Recognition of 8-oxo-dGTP diphosphatase by an antibody Fv

The target is an 8-oxo-dGTP diphosphatase from Planctomycetota, a type of enzyme that clears oxidized guanine nucleotides. The site spans a strand surface bearing aromatic and charged side chains, nearby helices rich in arginine, and the amino terminus.

Target sequence: MPADKKIAVAVVLQSGCVLAGIRSDTAAECPGAYEFPGGKVEPHENPNQAAARECLEETGIEIDVGPIIDRSFFENETGFTEILFFSGSVRQHSFALPPFFWLPIDALRRELFPAANRRVLNVLLAFQGGSLPPRFQG

Starting Fv: VH: EVQLVESGGGLVQPGGSLRLSCAASGFNFNKRSMHWVRQAPGKGLEWVSAISRNGGKTYYADSVKGRFTISRDNSKNTLYLQMNSLRAEDTAVYYCARGTQNYEQSPGNFDVWGQGTLVTVSS VL: DIQMTQSPSSLSASVGDRVTITCQASQDDGLSFNWYQQKPGKAPKLLIYDNDVLKTGVPSRFSGSGSGTDFTFTISSLQPEDIATYYCQQSEGYIATFGQGTKVEIK

Backbone model:
Amino acid sequence: MPADKKIAVAVVLQSGCVLAGIRSDTAAECPGAYEFPGGKVEPHENPNQAAARECLEETGIEIDVGPIIDRSFFENETGFTEILFFSGSVRQHSFALPPFFWLPIDALRRELFPAANRRVLNVLLAFQGGSLPPRFQG
Amino acid sequence: EVQLVESGGGLVQPGGSLRLSCAASGFNFNKRSMHWVRQAPGKGLEWVSAISRNGGKTYYADSVKGRFTISRDNSKNTLYLQMNSLRAEDTAVYYCARGTQNYEQSPGNFDVWGQGTLVTVSS
Amino acid sequence: DIQMTQSPSSLSASVGDRVTITCQASQDDGLSFNWYQQKPGKAPKLLIYDNDVLKTGVPSRFSGSGSGTDFTFTISSLQPEDIATYYCQQSEGYIATFGQGTKVEIK
Repeated sequence: MPADKKIAVAVVLQSGCVLAGIRSDTAAECPGAYEFPGGKVEPHENPNQAAARECLEETGIEIDVGPIIDRSFFENETGFTEILFFSGSVRQHSFALPPFFWLPIDALRRELFPAANRRVLNVLLAFQGGSLPPRFQG
Repeated sequence: EVQLVESGGGLVQPGGSLRLSCAASGFNFNKRSMHWVRQAPGKGLEWVSAISRNGGKTYYADSVKGRFTISRDNSKNTLYLQMNSLRAEDTAVYYCARGTQNYEQSPGNFDVWGQGTLVTVSS
Repeated sequence: DIQMTQSPSSLSASVGDRVTITCQASQDDGLSFNWYQQKPGKAPKLLIYDNDVLKTGVPSRFSGSGSGTDFTFTISSLQPEDIATYYCQQSEGYIATFGQGTKVEIK
């Protein structure tokens, strides 16, 4: 189903941590909130390619993109938008560029993230509870 | 108070046509996607069709593609379903349903429903 | 194309019993589940969306859980007014798919 705008987001796990950042206090949307790397899908790429590109651009980390772990849809005055969350695995261990960092999963607080991340955070928190969802294979 | 009121149901022969209407009140109709969902007697719910808030996008279940046309008139707060080439299996109560609308929710979540209108397709 | 298997198709339980209904999607496409209640002769009513979020005004005895392909709806203590058919539903944007329904009756 074609959306007017697609957003691709990378959920990258390494050693019990997830790659996350904190939005600037001056950000236009959700200032000071936690976020995963991601951005708009360009016309010439697939959403999985966009997730990898945005992750590299924003965090400096190269990833292999895994399966979709969540899809959100909404319609507002600007149109119909789809947000696609992909799992990702690092190609090579490296430090993230600020404002991104490796956030321990056991330190995740759902209220610190925008609401669109709610289901993804539930999956990550359930992983800490002893179940690794198949979506994070690869 | 939010209301959806369907009308236009009735008895029709196979191959016939019928136009359903759904009058909306109590909310900003032009800011919500709208849907038709049907329920054959004694059976479960089946999604039929959807239309985006401005009418620019329409979607249909495979069972009705090419035969049914969804439309809306935002100036009259009214949703329509034109049903052509009707078959016995189209016999159902047809519900008008409002899609949810906020940043966190899909338009395919139905937070308000009408009372339904019965369509009977029989020879 | 989403295909849904809801079980059981019907159940009888006593007032105060815990009731559990399951729904399984044919594929894990990253989509979330909603749950509807339909009382006899009435239109359906949304109870739970986004897998486990109660709609405002819905009693806390209702809950949802699950992810991926396996989702569960629970009534923690069945009440007489809960006699209804319950439907799971998954949406991909505007397109929706309902489960077959579960009829819940009081013994």

All structures and binding outcomes described here are computed, not measured. Binder residues carry H: or L: for the heavy or light chain, and target residues have no prefix. Numbering is sequential along each chain.

In trial 1, H:Tyr59Pro is introduced into the starting design, and predicted binding improves. Both residues at this CDR-H2 position rest against Met1. Nearby H:Lys57, already paired with Asp4, now also meets Met1 and Phe80 and hydrogen bonds to the Pro2 backbone, while L:Ile95 leaves Met1. The compact, rigid proline may give the lysine room to settle against the amino terminus. The swap is kept.

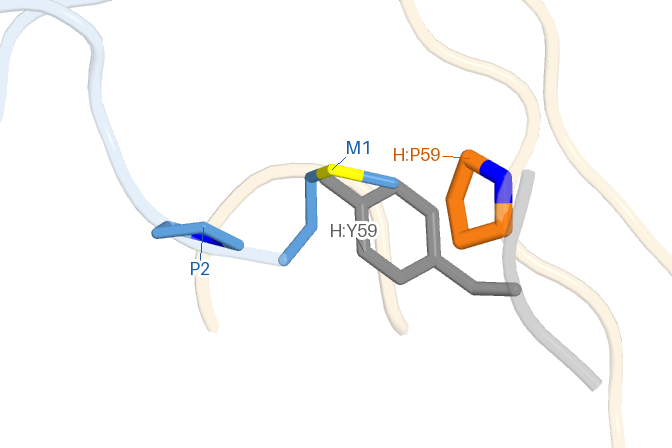
H:Tyr59Pro beside Met1 and Pro2, with the old side chain gray, the new one orange and the target residues blue. Throughout, dashed lines are the polar contacts of just the one model drawn; some don't hold up in repeat predictions, and the text doesn't count them.

Trial 2 compares H:Tyr103Phe with the best design so far, and neither is predicted to bind better. Either ring in CDR-H3 lies against Phe74, so the hydroxyl appears dispensable. H:Pro107 gains contact with Phe80, but the swap is not kept.

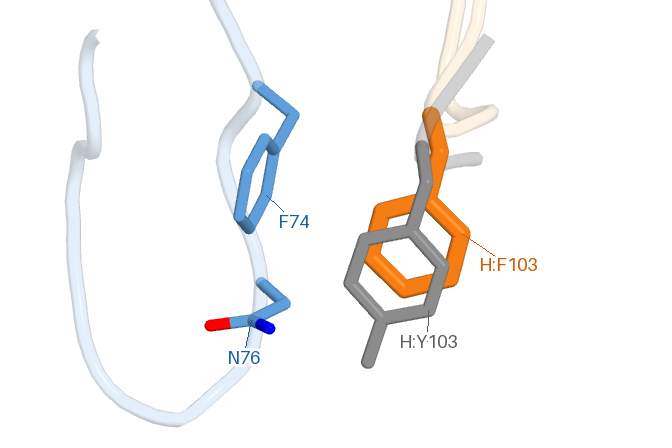
H:Tyr103Phe near Phe74 and Asn76.

In trial 3, H:Gly56Lys/H:Tyr103Gly/H:Gln105Glu is expected to raise affinity. H:Gly103 gives up the ring contact with Phe74 and only grazes Glu75. Position H:56 makes no lasting contact, and H:105 brushes Phe73 as before. The gain is a backbone hydrogen bond between H:Ser106 and Phe73, also seen in the starting design. A more flexible CDR-H3 may fit the strand better, but no single swap can be credited. All three are carried forward.

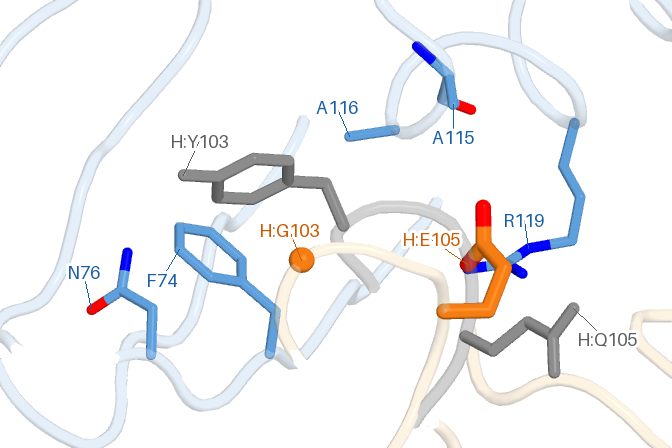
H:Tyr103Gly/H:Gln105Glu with Phe74, Asn76, Ala115, Ala116 and Arg119.

If the binder undergoes L:Tyr94Ile, as in trial 4, the complex is predicted to form less readily. This CDR-L3 tyrosine lies against Glu75 and Phe80 and hydrogen bonds to Glu75. Isoleucine touches Phe80 and Met1 but loses Glu75 entirely, probably because it lacks the ring's reach and flat face. Tyrosine stays.

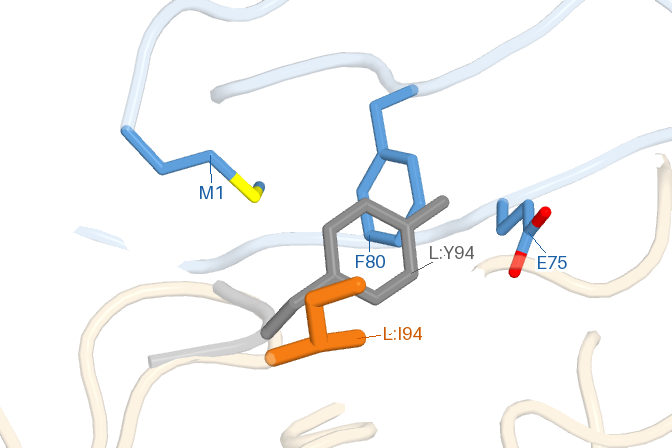
L:Tyr94Ile among Met1, Glu75 and Phe80.

With L:Ser32Val in trial 5, the modelled hold on the target loosens. Both residues at this CDR-L1 position touch Arg119, but L:Val53 loses Arg118. A branched, nonpolar group may sit poorly beside these arginines, and serine is retained.

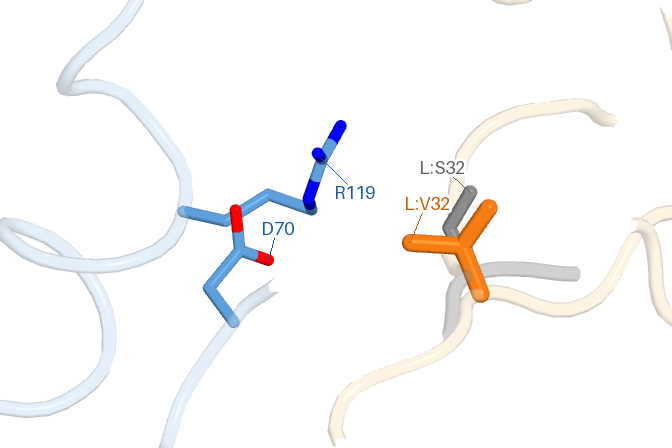
L:Ser32Val near Asp70 and Arg119.

When trial 6 introduces H:Ser33Ala/H:Pro59Tyr/L:Gly93Pro, predicted binding is greatly weakened. Position H:33 in CDR-H1 skims Glu75 either way, and H:59 still touches Met1. In CDR-L3, L:Pro93 presses against Phe73 and Phe80, which glycine only brushes. H:Lys57 loses Met1 and Pro2, and L:Val53 loses Arg118. This trial alone cannot divide the blame, and the set is dropped.

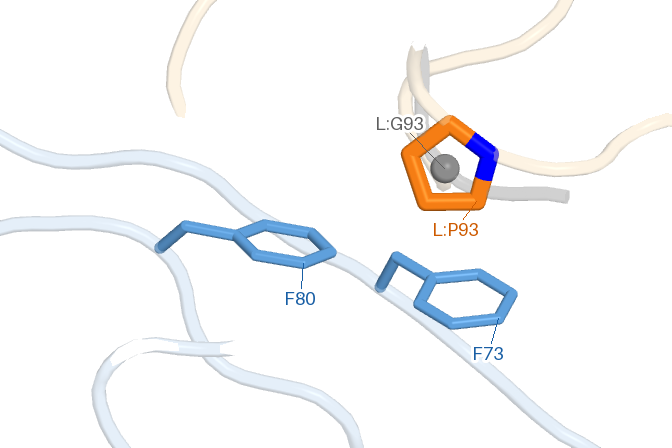
L:Gly93Pro beside Phe73 and Phe80.

Trial 7 tests H:Pro59Tyr alone, and the best design so far is the better predicted binder. The restored tyrosine only skims Met1 and Phe80, while H:Lys57 loses Met1 and its hydrogen bond to Pro2. This mirrors trial 1 and suggests that proline, which stays, acts through the nearby lysine.

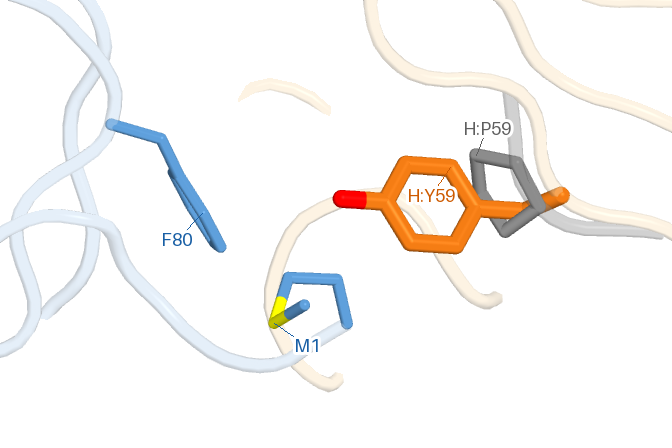
H:Pro59Tyr near Met1 and Phe80.

In trial 8, L:Gly93Pro alone is expected to lower affinity sharply. Proline again makes fuller contact with Phe73 and Phe80, but adjacent L:Glu92 loses its salt bridge to Arg71 and its packing against Arg71 and Phe73. Glycine probably permits a loop shape that proline forbids, a cost the added nonpolar contact does not repay. Glycine stays.

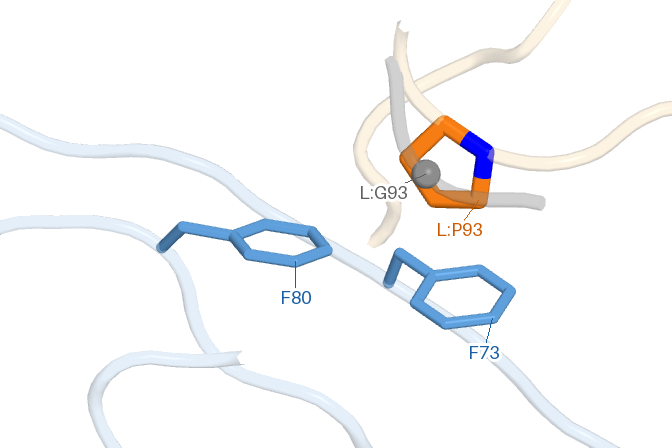
L:Gly93Pro with the rings of Phe73 and Phe80.

If the binder takes on H:Pro59Tyr/H:Phe110Asp/L:Gly30Lys, in trial 9, the complex is predicted to form less readily. In CDR-L1, L:Lys30 keeps glycine's backbone hydrogen bond to Arg71 and lies along Ile68 through Arg71, close to the like charge of Arg135. Position H:110 has no steady contact either way. H:Tyr59 shifts to Pro2, H:Lys57 loses Met1 and Pro2, and H:Ser106 loses its bond to Phe73. New hydrogen bonds from L:Asp29 to Arg71 and L:Ser32 to Arg119 apparently fail to compensate, and the set is dropped.

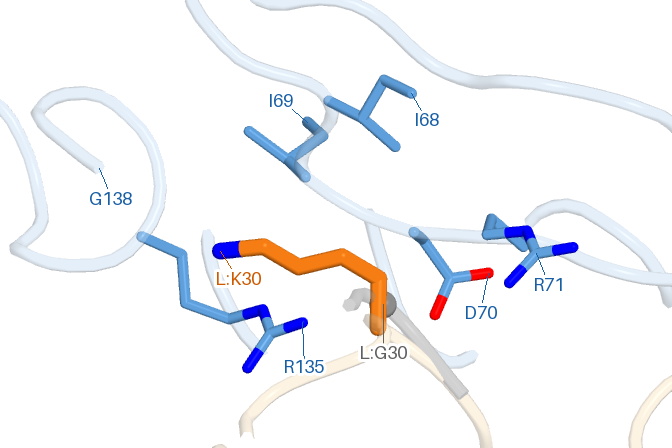
L:Gly30Lys with Ile68 through Arg71, Arg135 and Gly138.

With H:Pro59Tyr/L:Lys55Gln/L:Gly93Pro in trial 10, the computed hold loosens greatly. Neither residue at L:55 engages the target, and H:59 remains on Met1. As L:Pro93 meets Phe73 and Phe80, L:Glu92 loses its packing against Arg71 and Phe73, and H:Lys57 loses its bond to Pro2. These losses echo trials 7 and 8, and nothing is kept.

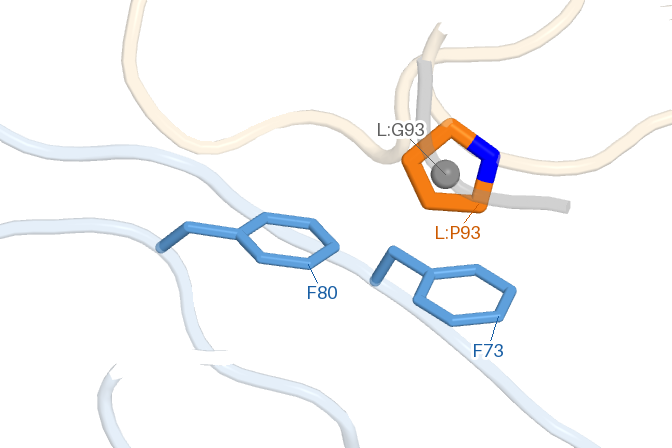
L:Gly93Pro next to Phe73 and Phe80.

When L:Asp50Tyr is introduced in trial 11, predicted binding is much weaker. This CDR-L2 aspartate forms salt bridges with Arg118 and Arg119 and a backbone hydrogen bond to Arg118, whereas tyrosine merely leans on Arg119. L:Asp52 and L:Val53 also lose Arg118, and H:Ser106 loses its bond to Phe73, although H:Glu104 now pairs with Arg118. The arginines seem to need a compact negative charge here, so aspartate stays.

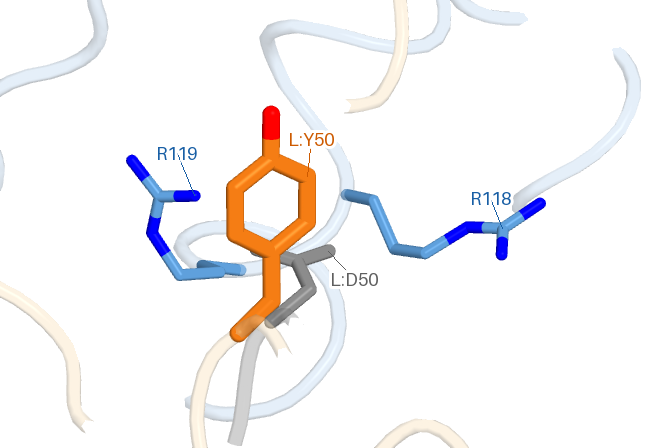
L:Asp50Tyr beside Arg118 and Arg119.

Trial 12 sets H:Pro59Tyr/L:Gly30Lys/L:Gly93Pro against the best design so far, which remains by far the better predicted binder. H:Tyr59 touches Met1, L:Lys30 adds contact along the strand near Arg135, and L:Pro93 meets Phe73 and Phe80. However, L:Glu92 parts from Arg71 and H:Lys57 from Pro2, so the added contact comes at the expense of polar pairings.

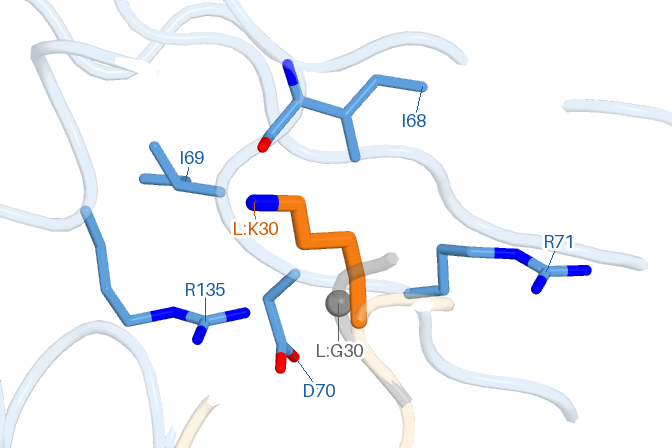
L:Gly30Lys with Ile68 through Arg71 and Arg135.

In trial 13, H:Ser106Thr/L:Gly30Lys/L:Gly93Pro is expected to lower affinity. H:Thr106 only grazes Phe73, without serine's backbone hydrogen bond. The light-chain swaps sit as in trial 12, and L:Glu92 loses Arg71 and Phe73, while H:Glu105 reaches Ala116 and L:Tyr94 reaches Met1. The contacts do not clearly explain why the penalty is smaller than for L:Gly93Pro alone. The set is dropped.

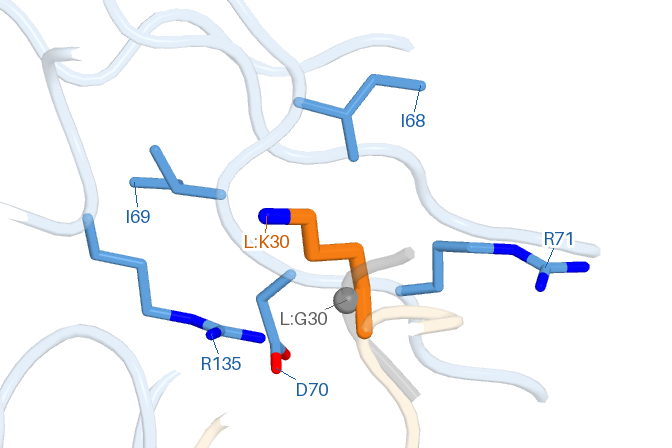
L:Gly30Lys near Ile68, Asp70, Arg71 and Arg135.

If the binder undergoes L:Gly30Lys alone, in trial 14, the complex is predicted to form about as readily. The backbone bond to Arg71 survives, the lysine stretches along Ile68 through Arg71, and L:Asp29 gains a hydrogen bond to Arg71. Repulsion from Arg135 may cancel these gains. Glycine is retained.

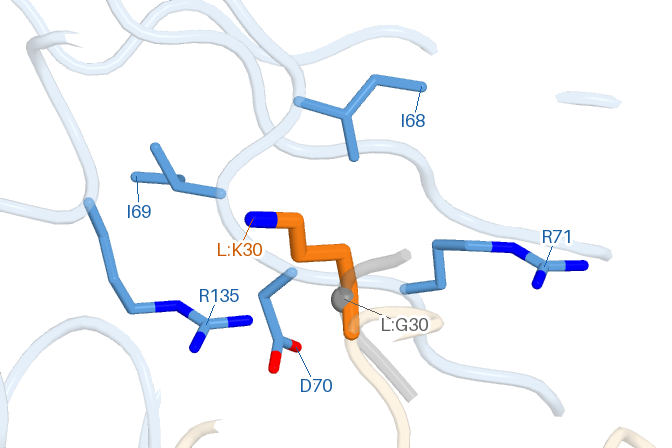
L:Gly30Lys alongside Ile68 through Arg71 and Arg135.

With L:Tyr94Phe in trial 15, the modelled hold is essentially unchanged. Phenylalanine loses the hydrogen bond to Glu75 but still lies against Glu75 and Phe80, and H:Glu104 gains contact with Ala116. Taken with trial 4, this suggests that the ring matters more than its hydroxyl. The swap is not adopted.

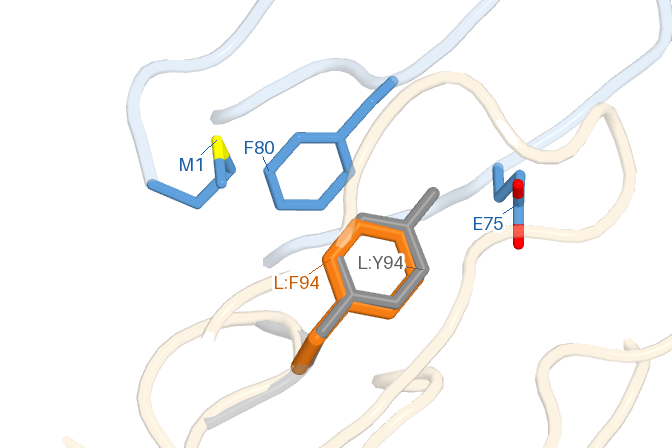
L:Tyr94Phe among Met1, Glu75 and Phe80.

When trial 16 introduces L:Gly30Lys/L:Lys55Gln/L:Gly93Pro, predicted binding falls steeply. L:Lys30, still near Arg135, adds strand contact and a hydrogen bond to the Ile68 backbone, while L:55 remains unengaged. L:Pro93 meets Phe73 and Phe80, L:Glu92 loses Arg71, and H:Lys57 loses Pro2. Given trial 8, proline is the likely main cause, and the set is dropped.

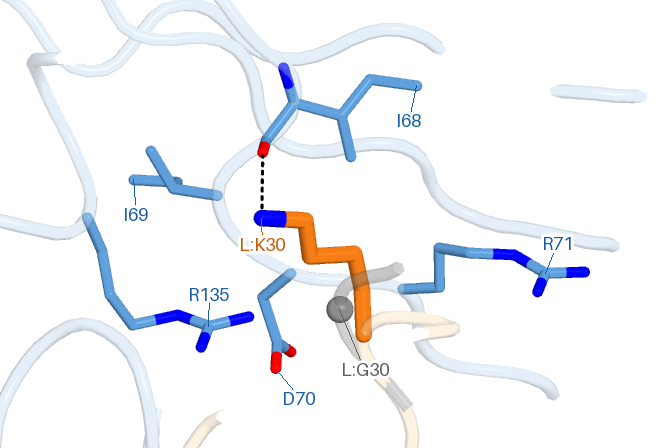
L:Gly30Lys beside Ile68, Asp70, Arg71 and Arg135.

The best design overall comes from trial 3 and carries H:Gly56Lys/H:Tyr59Pro/H:Tyr103Gly/H:Gln105Glu. It is predicted to bind far better than the start, with a confidently modelled interface.

Final Fv: VH: EVQLVESGGGLVQPGGSLRLSCAASGFNFNKRSMHWVRQAPGKGLEWVSAISRNGKKTPYADSVKGRFTISRDNSKNTLYLQMNSLRAEDTAVYYCARGTQNGEESPGNFDVWGQGTLVTVSS VL: DIQMTQSPSSLSASVGDRVTITCQASQDDGLSFNWYQQKPGKAPKLLIYDNDVLKTGVPSRFSGSGSGTDFTFTISSLQPEDIATYYCQQSEGYIATFGQGTKVEIK

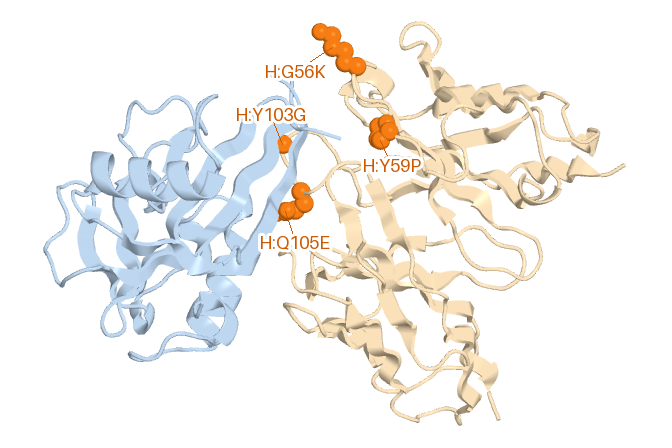
The whole final complex, with the target pale blue, the binder pale orange and side chains that differ from the start as orange spheres.

The predictions favor a binder that meets this target's arginines with carboxylates: L:Asp50 and L:Asp52 at the Arg118 and Arg119 pair, L:Glu92 at Arg71, and L:Asp28 at Arg135. Backbone hydrogen bonds from L:Gly30 and H:Ser106 hold the strand, while L:Leu31 and H:Pro107 cover Phe73 and H:Arg53 meets Glu75 and Asn76.

They also favor proline at H:59 with H:Lys57 against the amino terminus, an aromatic ring at L:94, glycine at L:93 and a small polar residue at L:32. The ring at H:103 can go, at least alongside H:Lys56 and H:Glu105. The choices to avoid are chiefly proline at L:93 and tyrosine at L:50, followed by tyrosine at H:59, isoleucine at L:94 and valine at L:32. Added contact is not expected to help when it displaces a salt bridge or brings like charges together.